# Designing a minibinder against Vank3

The target is Vank3, from Ichnoviriform.

Target sequence: MPVFQLPQLSAKNPITGNTIFHEAANDGSLELLYHIRDYMQEPYYSILGEKNNDGDTCIHVAVKKHTGLHAISLVKVLVELGADLNAKHGTSGYTPLLLSVWRGDHELVEWLCQQPGINMYPTIQTSMMVFLCAHLNGDQRILEILLTAIDADDGNAGVSVTEISDENK

Starting binder: MRRFRRFRRASRSDKREEFLEIIEKYADKLLDLFKEAKKVEDEDDEAFDKTMQKLMELVDEAFEELEELLA

A model of the two together, with the target as the first chain:
């Protein structure tokens, strides 16, 4: 198994600005990310939050290049390593959630909406874009996922969705 | 939250026709920018980001016009 040094993990490609995490996200290299996770022992928030020259964090790259369960696996391990699930693109400000809706990735959108700490309302502009993208895609399923997540957050402030469906109904 | 409530009231009020006219005014341009962003997304990251910025600005412009209707 390769042994990584902290300077190697923080090094950026001089042409792209990519860290090893951007490269792993682009390639879909789960095995490399799991190995790094075992090496690091704890999250490294500054490195995992880095943006490349395109303004992407590694999570943006993962969502751009992969879909479904594979994208979920990549995002999950990147977050475990210290990536910010709510990171904003460096130029345009779009979040991984907006990008997932843009791409029509039902499984990823649903998974993201269920994550602790997901920010459904980063800005009014971004929130409107999320629903506009779902509408223009004709993606009724994503609209339902988003509305369900919002209703659970607002109307369910004191009542967990899991507690009422599992035991009393 | 405040802005979404005004949006809901406009759809239920006597201003419905004017509200829909504003939506229709922006619809073609929004769709064109949406399609352009989809087209360049995998070809040119700079073009994608610029087109997304234009799209988000147009959404903001449409929203401002709707807010004026409701004022």
């Amino acid at each position: 198994m390769p042994v990584f040094q902290l300077p190697q993990l923080s090094a950026k490609n001089p042409i792209t600005g990519n860290t090893i995490f951007h490269e792993a996200a682009n390639d879909g290299s789960l095995e490399l990310l799991y190995h790094i996770r075992d090496y690091m022992q704890e999250p490294y928030y500054s490195i995992l939050g880095e943006k490349n020259n395109d303004g992407d964090t590694c999570i943006h790259v993962a969502v751009k290049k992969h879909t479904g369960l594979h994208a979920i696996s990549l995002v999950k391990v990147l977050v475990e390593l210290g990536a910010d699930l709510n990171a904003k693109h460096g130029t345009s400000g779009y979040t991984p959630l907006l990008l997932s809706v843009w791409r029509g990735d039902h499984e990823l959108v649903e998974w993201l909406c269920q994550q602790p700490g997901i920010n459904m309302y980063p800005t009014i502009q971004t929130s409107m874009m999320v629903f506009l993208c779902a509408h223009l895609n004709g993606d009724q399923r994503i609209l339902e996922i988003l509305l369900t997540a919002i209703d659970a957050d607002d109307g369910n402030a004191g009542v967990s969705v899991t507690e009422i469906s599992d035991e009393n109904k | 939250m405040r802005r979404f409530r005004r949006f809901r009231r406009a759809s239920r009020s006597d201003k419905r026709e004017e509200f829909l006219e504003i939506i229709e005014k922006y619809a073609d341009k929004l769709l064109d920018l949406f399609k352009e962003a989809k087209k360049v997304e995998d070809e040119d990251d700079e073009a994608f980001d610029k087109t997304m910025q234009k799209l988000m600005e147009l959404v903001d412009e449409a929203f401002e016009e709707l807010e004026e209707l409701l004022a």

All structures and binding outcomes here come from computation, not from experiments.

## Around target Trp102 and Met128

Trial 1 swaps the binder's phenylalanine 4 to tryptophan, glutamate 41 to leucine and aspartate 45 to glutamate. Phe4 grazes target Ser127 and Met128, Glu41 hydrogen-bonds to Trp102 and salt-bridges Arg103, and Asp45 sits near the like-charged Asp54. Predicted affinity comes out far behind the starting design, which remains the baseline. The variant cannot be placed reliably. Leucine can make neither of Glu41's polar bonds, which may explain the drop.

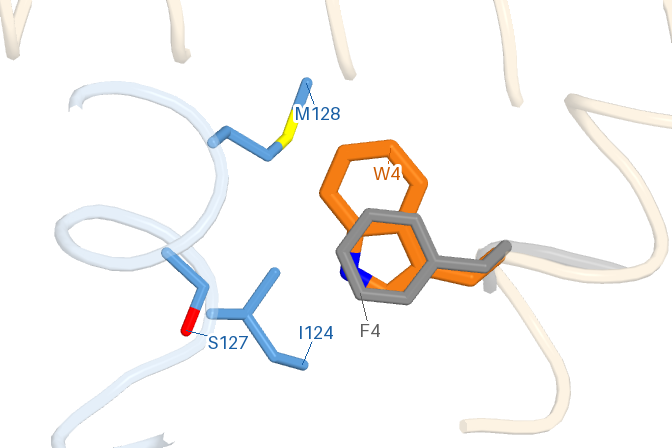
Phenylalanine 4 to tryptophan, overlaid on the earlier pose near Ile124, Ser127 and Met128, with the old side chain gray, the new one orange and target residues blue. Each close-up shows one of several predicted models, with close polar atoms joined by dashes; the discussion ignores those that don't recur across predictions.

Trial 2 swaps aspartate 45 to arginine, beside target Asp54, and methionine 52 to phenylalanine, against target Trp102. The calculations rate the pair about neutral for complex formation, so the baseline stays. Arg45 salt-bridges Asp54 but approaches the positive Lys64, perhaps trading one repulsion for another. Phe52 adds contacts with target Tyr94, Leu98 and Met129, without a net benefit.

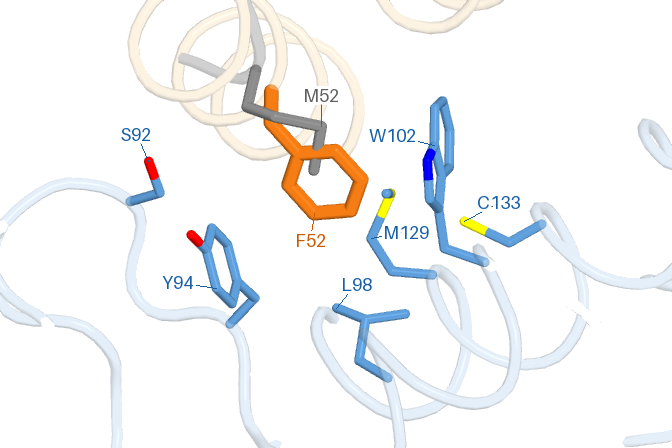
Methionine 52 to phenylalanine, with target Tyr94, Leu98, Trp102 and Met129.

Trial 3 swaps phenylalanine 4 to arginine, phenylalanine 34 to glutamate and phenylalanine 48 to alanine. Phe4 is peripheral, while Phe34 lies against target Trp102, Cys133 and Leu136, and Phe48 against Tyr94 and Trp102. With these introduced, predicted binding declines sharply and no dependable pose emerges. Stripping two rings from around Trp102 and putting a charge on that greasy surface is the likely cause.

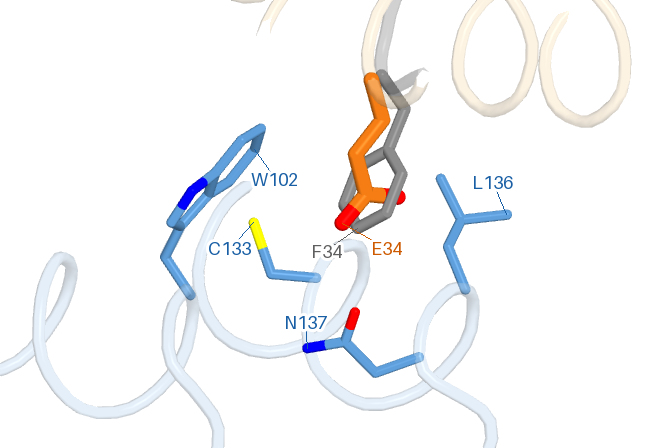
Phenylalanine 34 to glutamate, overlaid on the earlier pose by target Trp102, Cys133 and Leu136.

Trial 4 swaps arginine 3 to glutamine, lysine 38 to glycine and phenylalanine 63 to leucine. Arg3 touches target Ile124 and Phe63 touches Met128, while Lys38 lies along Trp102 and hydrogen-bonds to its backbone. Per the model, recognition is probably badly impaired, and the pose is uncertain. Glycine is my main suspect, since it removes both of Lys38's interactions and tends to loosen helices.

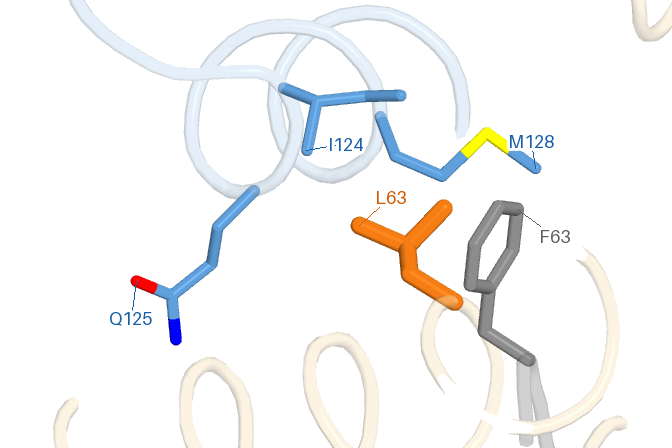
Phenylalanine 63 to leucine, with target Ile124, Gln125 and Met128.

Trial 5 swaps leucine 30 to tyrosine, phenylalanine 34 to glutamine and glutamate 41 to alanine. Leu30 meets target Leu132, and the other two flank target Trp102. These changes decrease the binder's predicted affinity and leave its placement unresolved. Glutamine is a polar substitute for a ring, and alanine cannot pair with target Arg103, so either could be responsible.

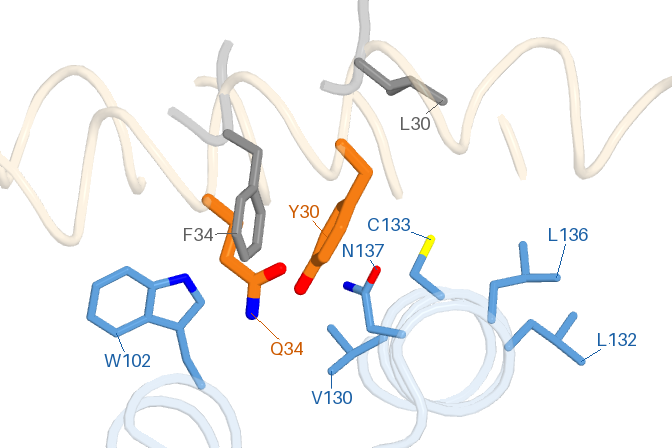
Phenylalanine 34 to glutamine and leucine 30 to tyrosine, with target Trp102, Leu132, Cys133 and Leu136.

Trial 6 swaps leucine 30 to phenylalanine, at target Leu132, and methionine 56 to tryptophan. Met56 rests on target Met129, and its backbone hydrogen-bonds to Gln125. Predicted affinity falls behind the baseline, again without a trustworthy pose. A rigid indole may not fit where flexible methionine does, though Phe30 could contribute.

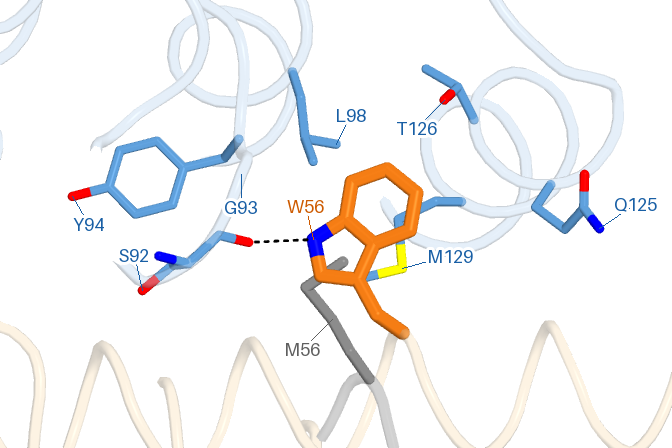
Methionine 56 to tryptophan, with target Tyr94, Leu98, Gln125 and Met129.

## The polar rim and the binder's first helix

Trial 7 swaps phenylalanine 19 to isoleucine, lysine 38 to arginine and glutamine 53 to lysine. Phe19 has no consistent target contact, Lys38 holds target Trp102, and Gln53 brushes Ser92. The calculations favor complex formation, and this becomes the baseline.

Arg38 keeps both Trp102 interactions and adds a hydrogen bond to target Asn137, plausibly because its guanidinium offers more donors. Lys53 settles against target Thr91 and Ser92, while Ile19 makes no lasting contact. Binder Met52 gains Ser92 and Tyr94, and Arg3 leaves Ile124. Credit cannot be assigned to one swap.

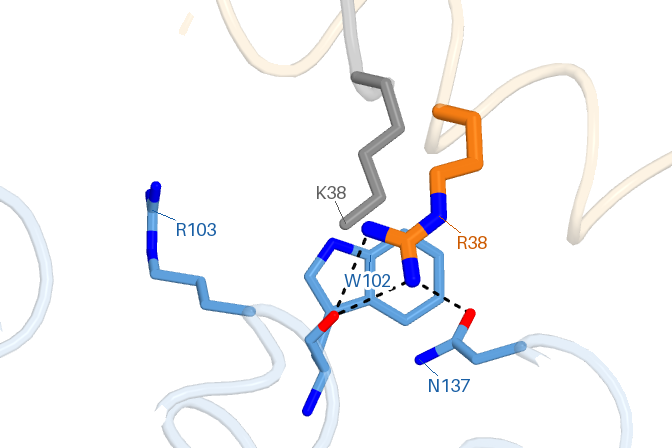
Lysine 38 to arginine, with target Trp102, Arg103 and Asn137.

Trial 8 swaps methionine 1 to isoleucine, arginine 3 to lysine and leucine 31 to serine. None steadily touches the target in the baseline. With them introduced, modelled binding declines. The pose shifts: Ile1 grazes target Tyr121, Lys3 reaches Ile124, and binder Met52 loses Ser92. The contacts do not clearly explain the result, though Ser31, still away from the target, may weaken the binder's fold.

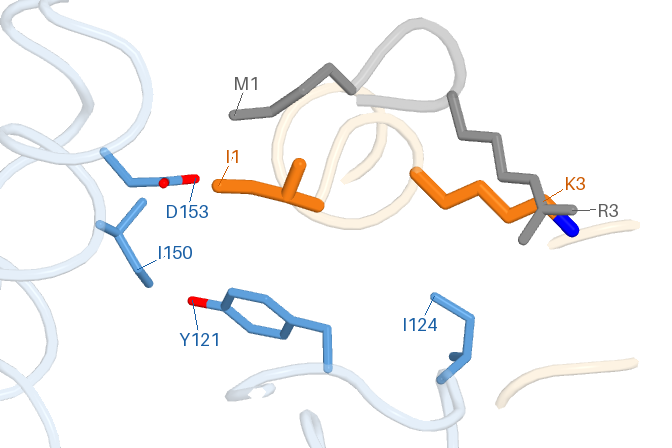
Methionine 1 to isoleucine and arginine 3 to lysine, with the old binder overlaid on the new pose near target Tyr121 and Ile124.

Trial 9 swaps arginine 8 to lysine, aspartate 45 to serine and aspartate 60 to glutamate. Arg8 salt-bridges target Glu163, Asp45 still faces Asp54, and Asp60 touches Gln125. Per the model, recognition probably improves, and all three carry forward.

Lys8 loses the salt bridge, Glu60 keeps Gln125, and Ser45 lightly meets Asp54 and Lys64. Binder Met56 gains target Thr126 but loses its backbone bond to Gln125, which Val59 now touches. A neutral residue may suit position 45 because, unlike aspartate or arginine, it repels neither charged neighbor.

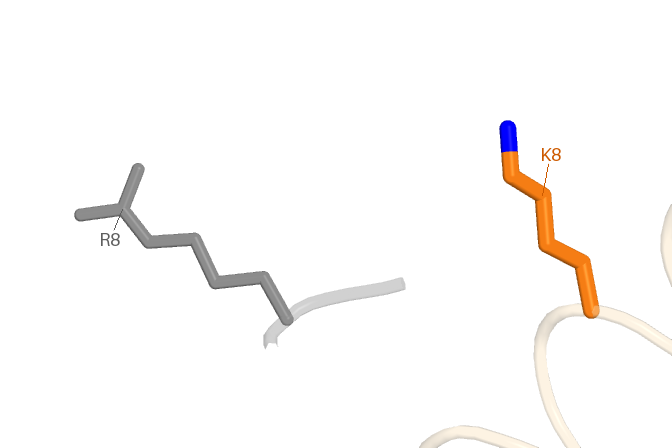
Arginine 8 to lysine, with the old binder overlaid on the new pose and no target residue close enough to draw.

## Around target Met129 and Leu132

Trial 10 swaps isoleucine 22 to serine, methionine 56 to leucine and valine 59 to alanine. Ile22 has no regular target partner. Met56 spans target Ser92, Tyr94, Leu98, Thr126 and Met129, and Val59 covers Gln125, Met128 and Met129. The changes lower predicted affinity. In a shifted pose, Leu56 keeps only Tyr94, Ala59 keeps only Gln125, and binder Asp49 loses its hydrogen bond to target His89. The shorter side chains probably leave this patch underfilled.

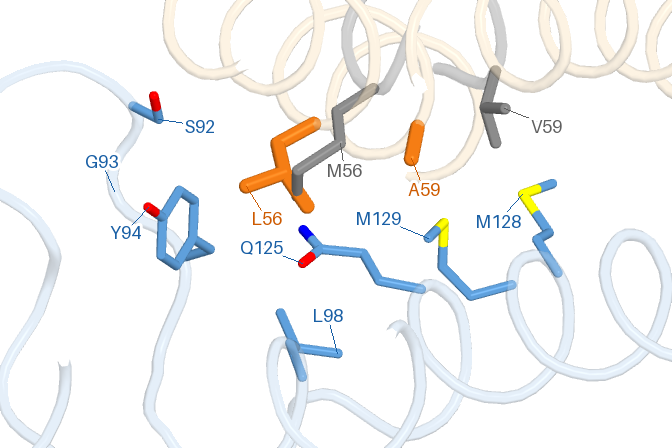
Methionine 56 to leucine and valine 59 to alanine, with target Tyr94, Gln125, Met128 and Met129.

Trial 11 swaps arginine 38 to tyrosine and methionine 56 to lysine. Arg38 links target Trp102 and Asn137, and Met56 fills the hollow between Tyr94 and Met129. Predicted affinity lands far behind the baseline, with no reliable pose. Tyrosine probably cannot reproduce arginine's hydrogen bonds, and lysine brings a charge into largely nonpolar surroundings.

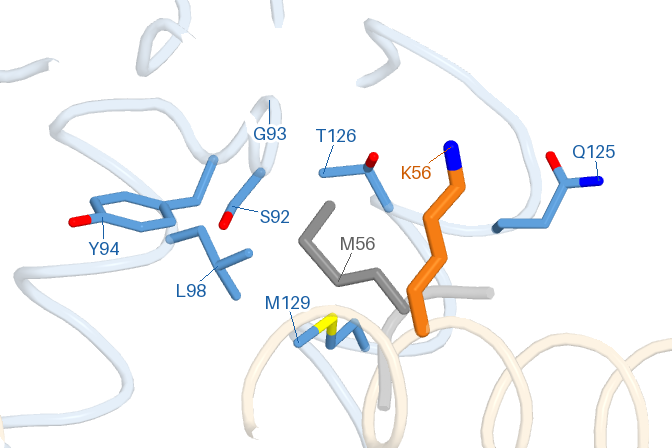
Methionine 56 to lysine, with target Tyr94, Leu98, Thr126 and Met129.

Trial 12 swaps isoleucine 22 to serine and isoleucine 23 to alanine, neither in steady contact with the target. The calculations show little effect on complex formation, and the baseline stands. Neither replacement engages the target, though binder Met56 picks up Gly93. Ser22 seems tolerable, pointing to positions 56 and 59 as the trouble in trial 10.

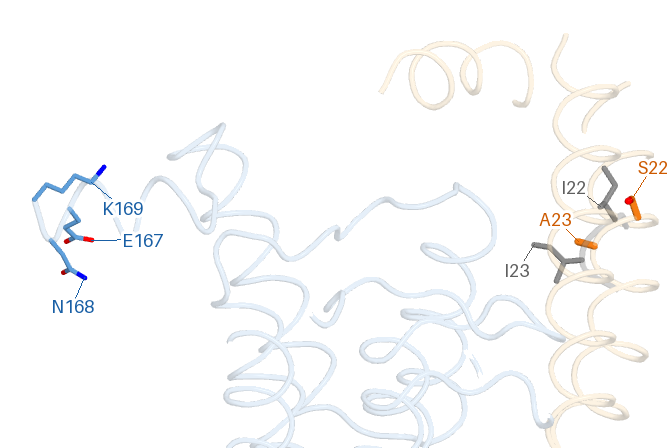
Isoleucine 23 to alanine and isoleucine 22 to serine, with target Glu167, Asn168 and Lys169.

Trial 13 swaps glutamate 18 to phenylalanine and leucine 30 to tyrosine. In this baseline, neither holds a target contact. With both introduced, predicted binding improves, giving a new baseline.

Tyr30 rests on target Leu132 and Phe18 skims Met128. The pose shifts so that binder Phe4 meets target Thr123, and Phe7 and Lys8 meet Tyr121. Some contacts go, including binder Asp49's salt bridge to Lys64. Better seating of the first helix may outweigh those losses. Tyr30 also appeared in trial 5, suggesting that its companions caused that decline.

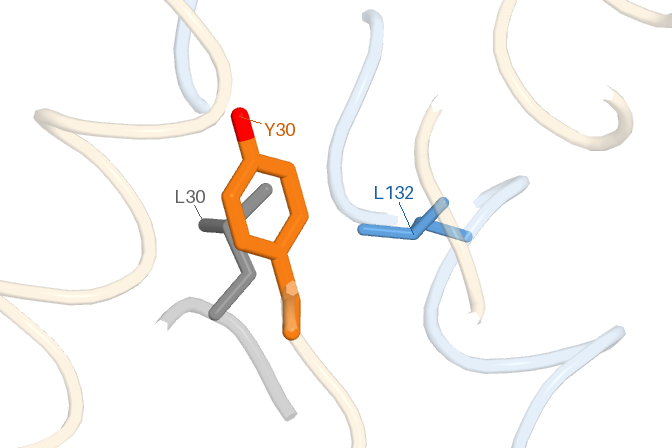
Leucine 30 to tyrosine, with target Leu132.

## From target Leu147 and Asp154 across to Trp102

Trial 14 swaps arginine 12 to threonine, arginine 38 to methionine and glutamate 60 to leucine. Arg12 hydrogen-bonds to target Asp151's backbone and salt-bridges Asp154, Arg38 bonds to Trp102 and Asn137, and Glu60 touches Ile124 and Gln125. Per the model, recognition probably suffers severely, and the binder has no settled position. Losing arginine anchors at two separate sites is a plausible reason.

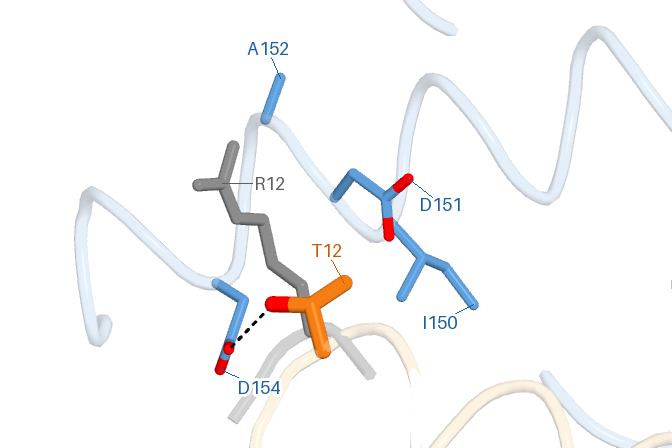
Arginine 12 to threonine, with target Ile150, Asp151 and Asp154.

Trial 15 swaps leucine 20 to glutamate, isoleucine 22 to serine and methionine 56 to leucine. Leu20 grazes target Leu147 and Ile22 grazes Met128, while Met56 contacts Tyr94, Leu98, Gln125, Thr126 and Met129. The changes reduce predicted affinity. Glu20 leaves Leu147, Ser22 still brushes Met128, and Leu56 loses only Thr126. Several contacts rearrange elsewhere, with binder Ala27 leaving target Leu136. Leucine's shorter reach may matter again, but so may the new charge at 20.

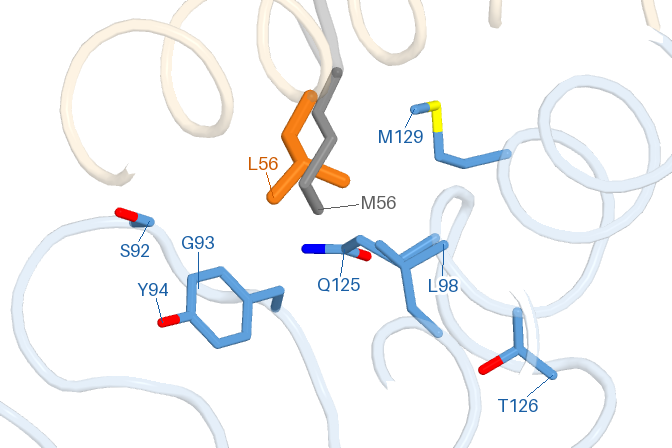
Methionine 56 to leucine, with target Tyr94, Leu98, Gln125, Thr126 and Met129.

Trial 16 swaps leucine 20 to glutamine, arginine 38 to leucine and leucine 55 to phenylalanine. Leu20 lies at the edge of target Leu147, Arg38 bridges Trp102 and Asn137, and Leu55 sits on Met129. Predicted affinity comes out far below the baseline, with no credible pose. Leucine cannot supply Arg38's hydrogen bonds, and Phe55 may crowd Met129.

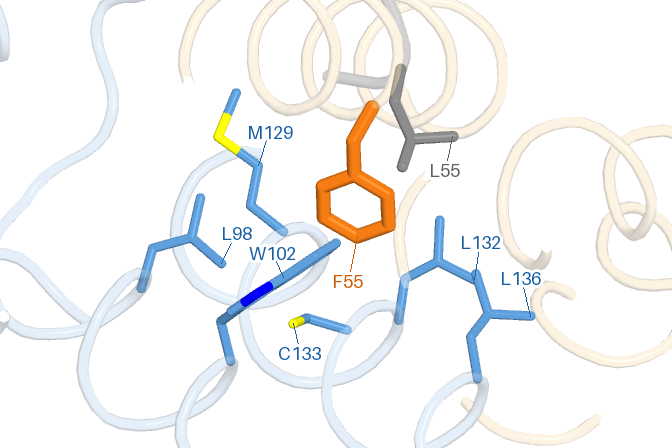
Leucine 55 to phenylalanine, with target Leu98, Trp102, Met129 and Leu132.

## The whole interface

The best design is the trial 13 baseline, which combines the swaps from trials 7, 9 and 13. Its predicted binding is far better than the start's, and its interface is modelled with confidence.

Final binder: MRRFRRFKRASRSDKREFILEIIEKYADKYLDLFKEARKVEDEDSEAFDKTMKKLMELVEEAFEELEELLA

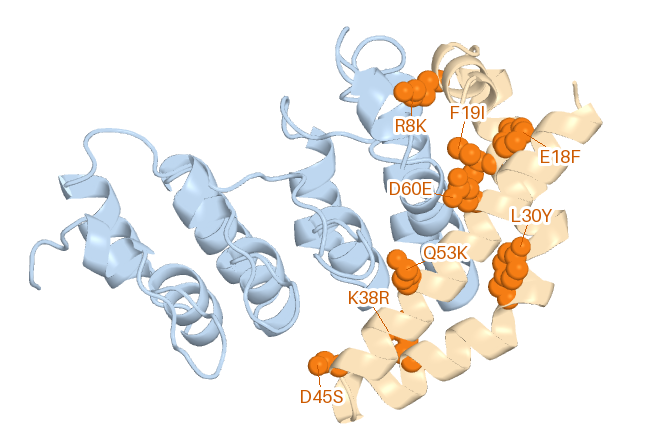
The final complex, with the target pale blue, the binder pale orange and side chains that differ from the start as orange spheres.

Since every trial combines swaps, preferences at single positions are inferences. The predictions favor surrounding target Trp102 with nonpolar binder residues: Phe34, Ala37, Phe48 and Met52. Beside them, Glu41 pairs with target Arg103, and position 38 wants a long, positive hydrogen-bond donor, preferably arginine. Every variant with glycine, tyrosine, methionine or leucine there fares far worse in the calculations.

Around target Met128 and Met129, the predictions favor hydrophobic Leu55, Met56, Val59 and Phe63, with no tested replacement beating flexible methionine at 56. Binder Tyr30 covers target Leu132, Phe4 and Phe7 lie against Tyr121, and Ile19 and Ile23 end up against Phe131. At the rim, binder Arg12 and Lys15 complement target Asp154, Asp49 hydrogen-bonds to His89 and Tyr94, and a neutral serine seems to suit position 45.

The predictions argue against polar or charged residues at 34, nonpolar ones at 38 and 41, shrinking 48 or 59, and putting charge or extra bulk at 56.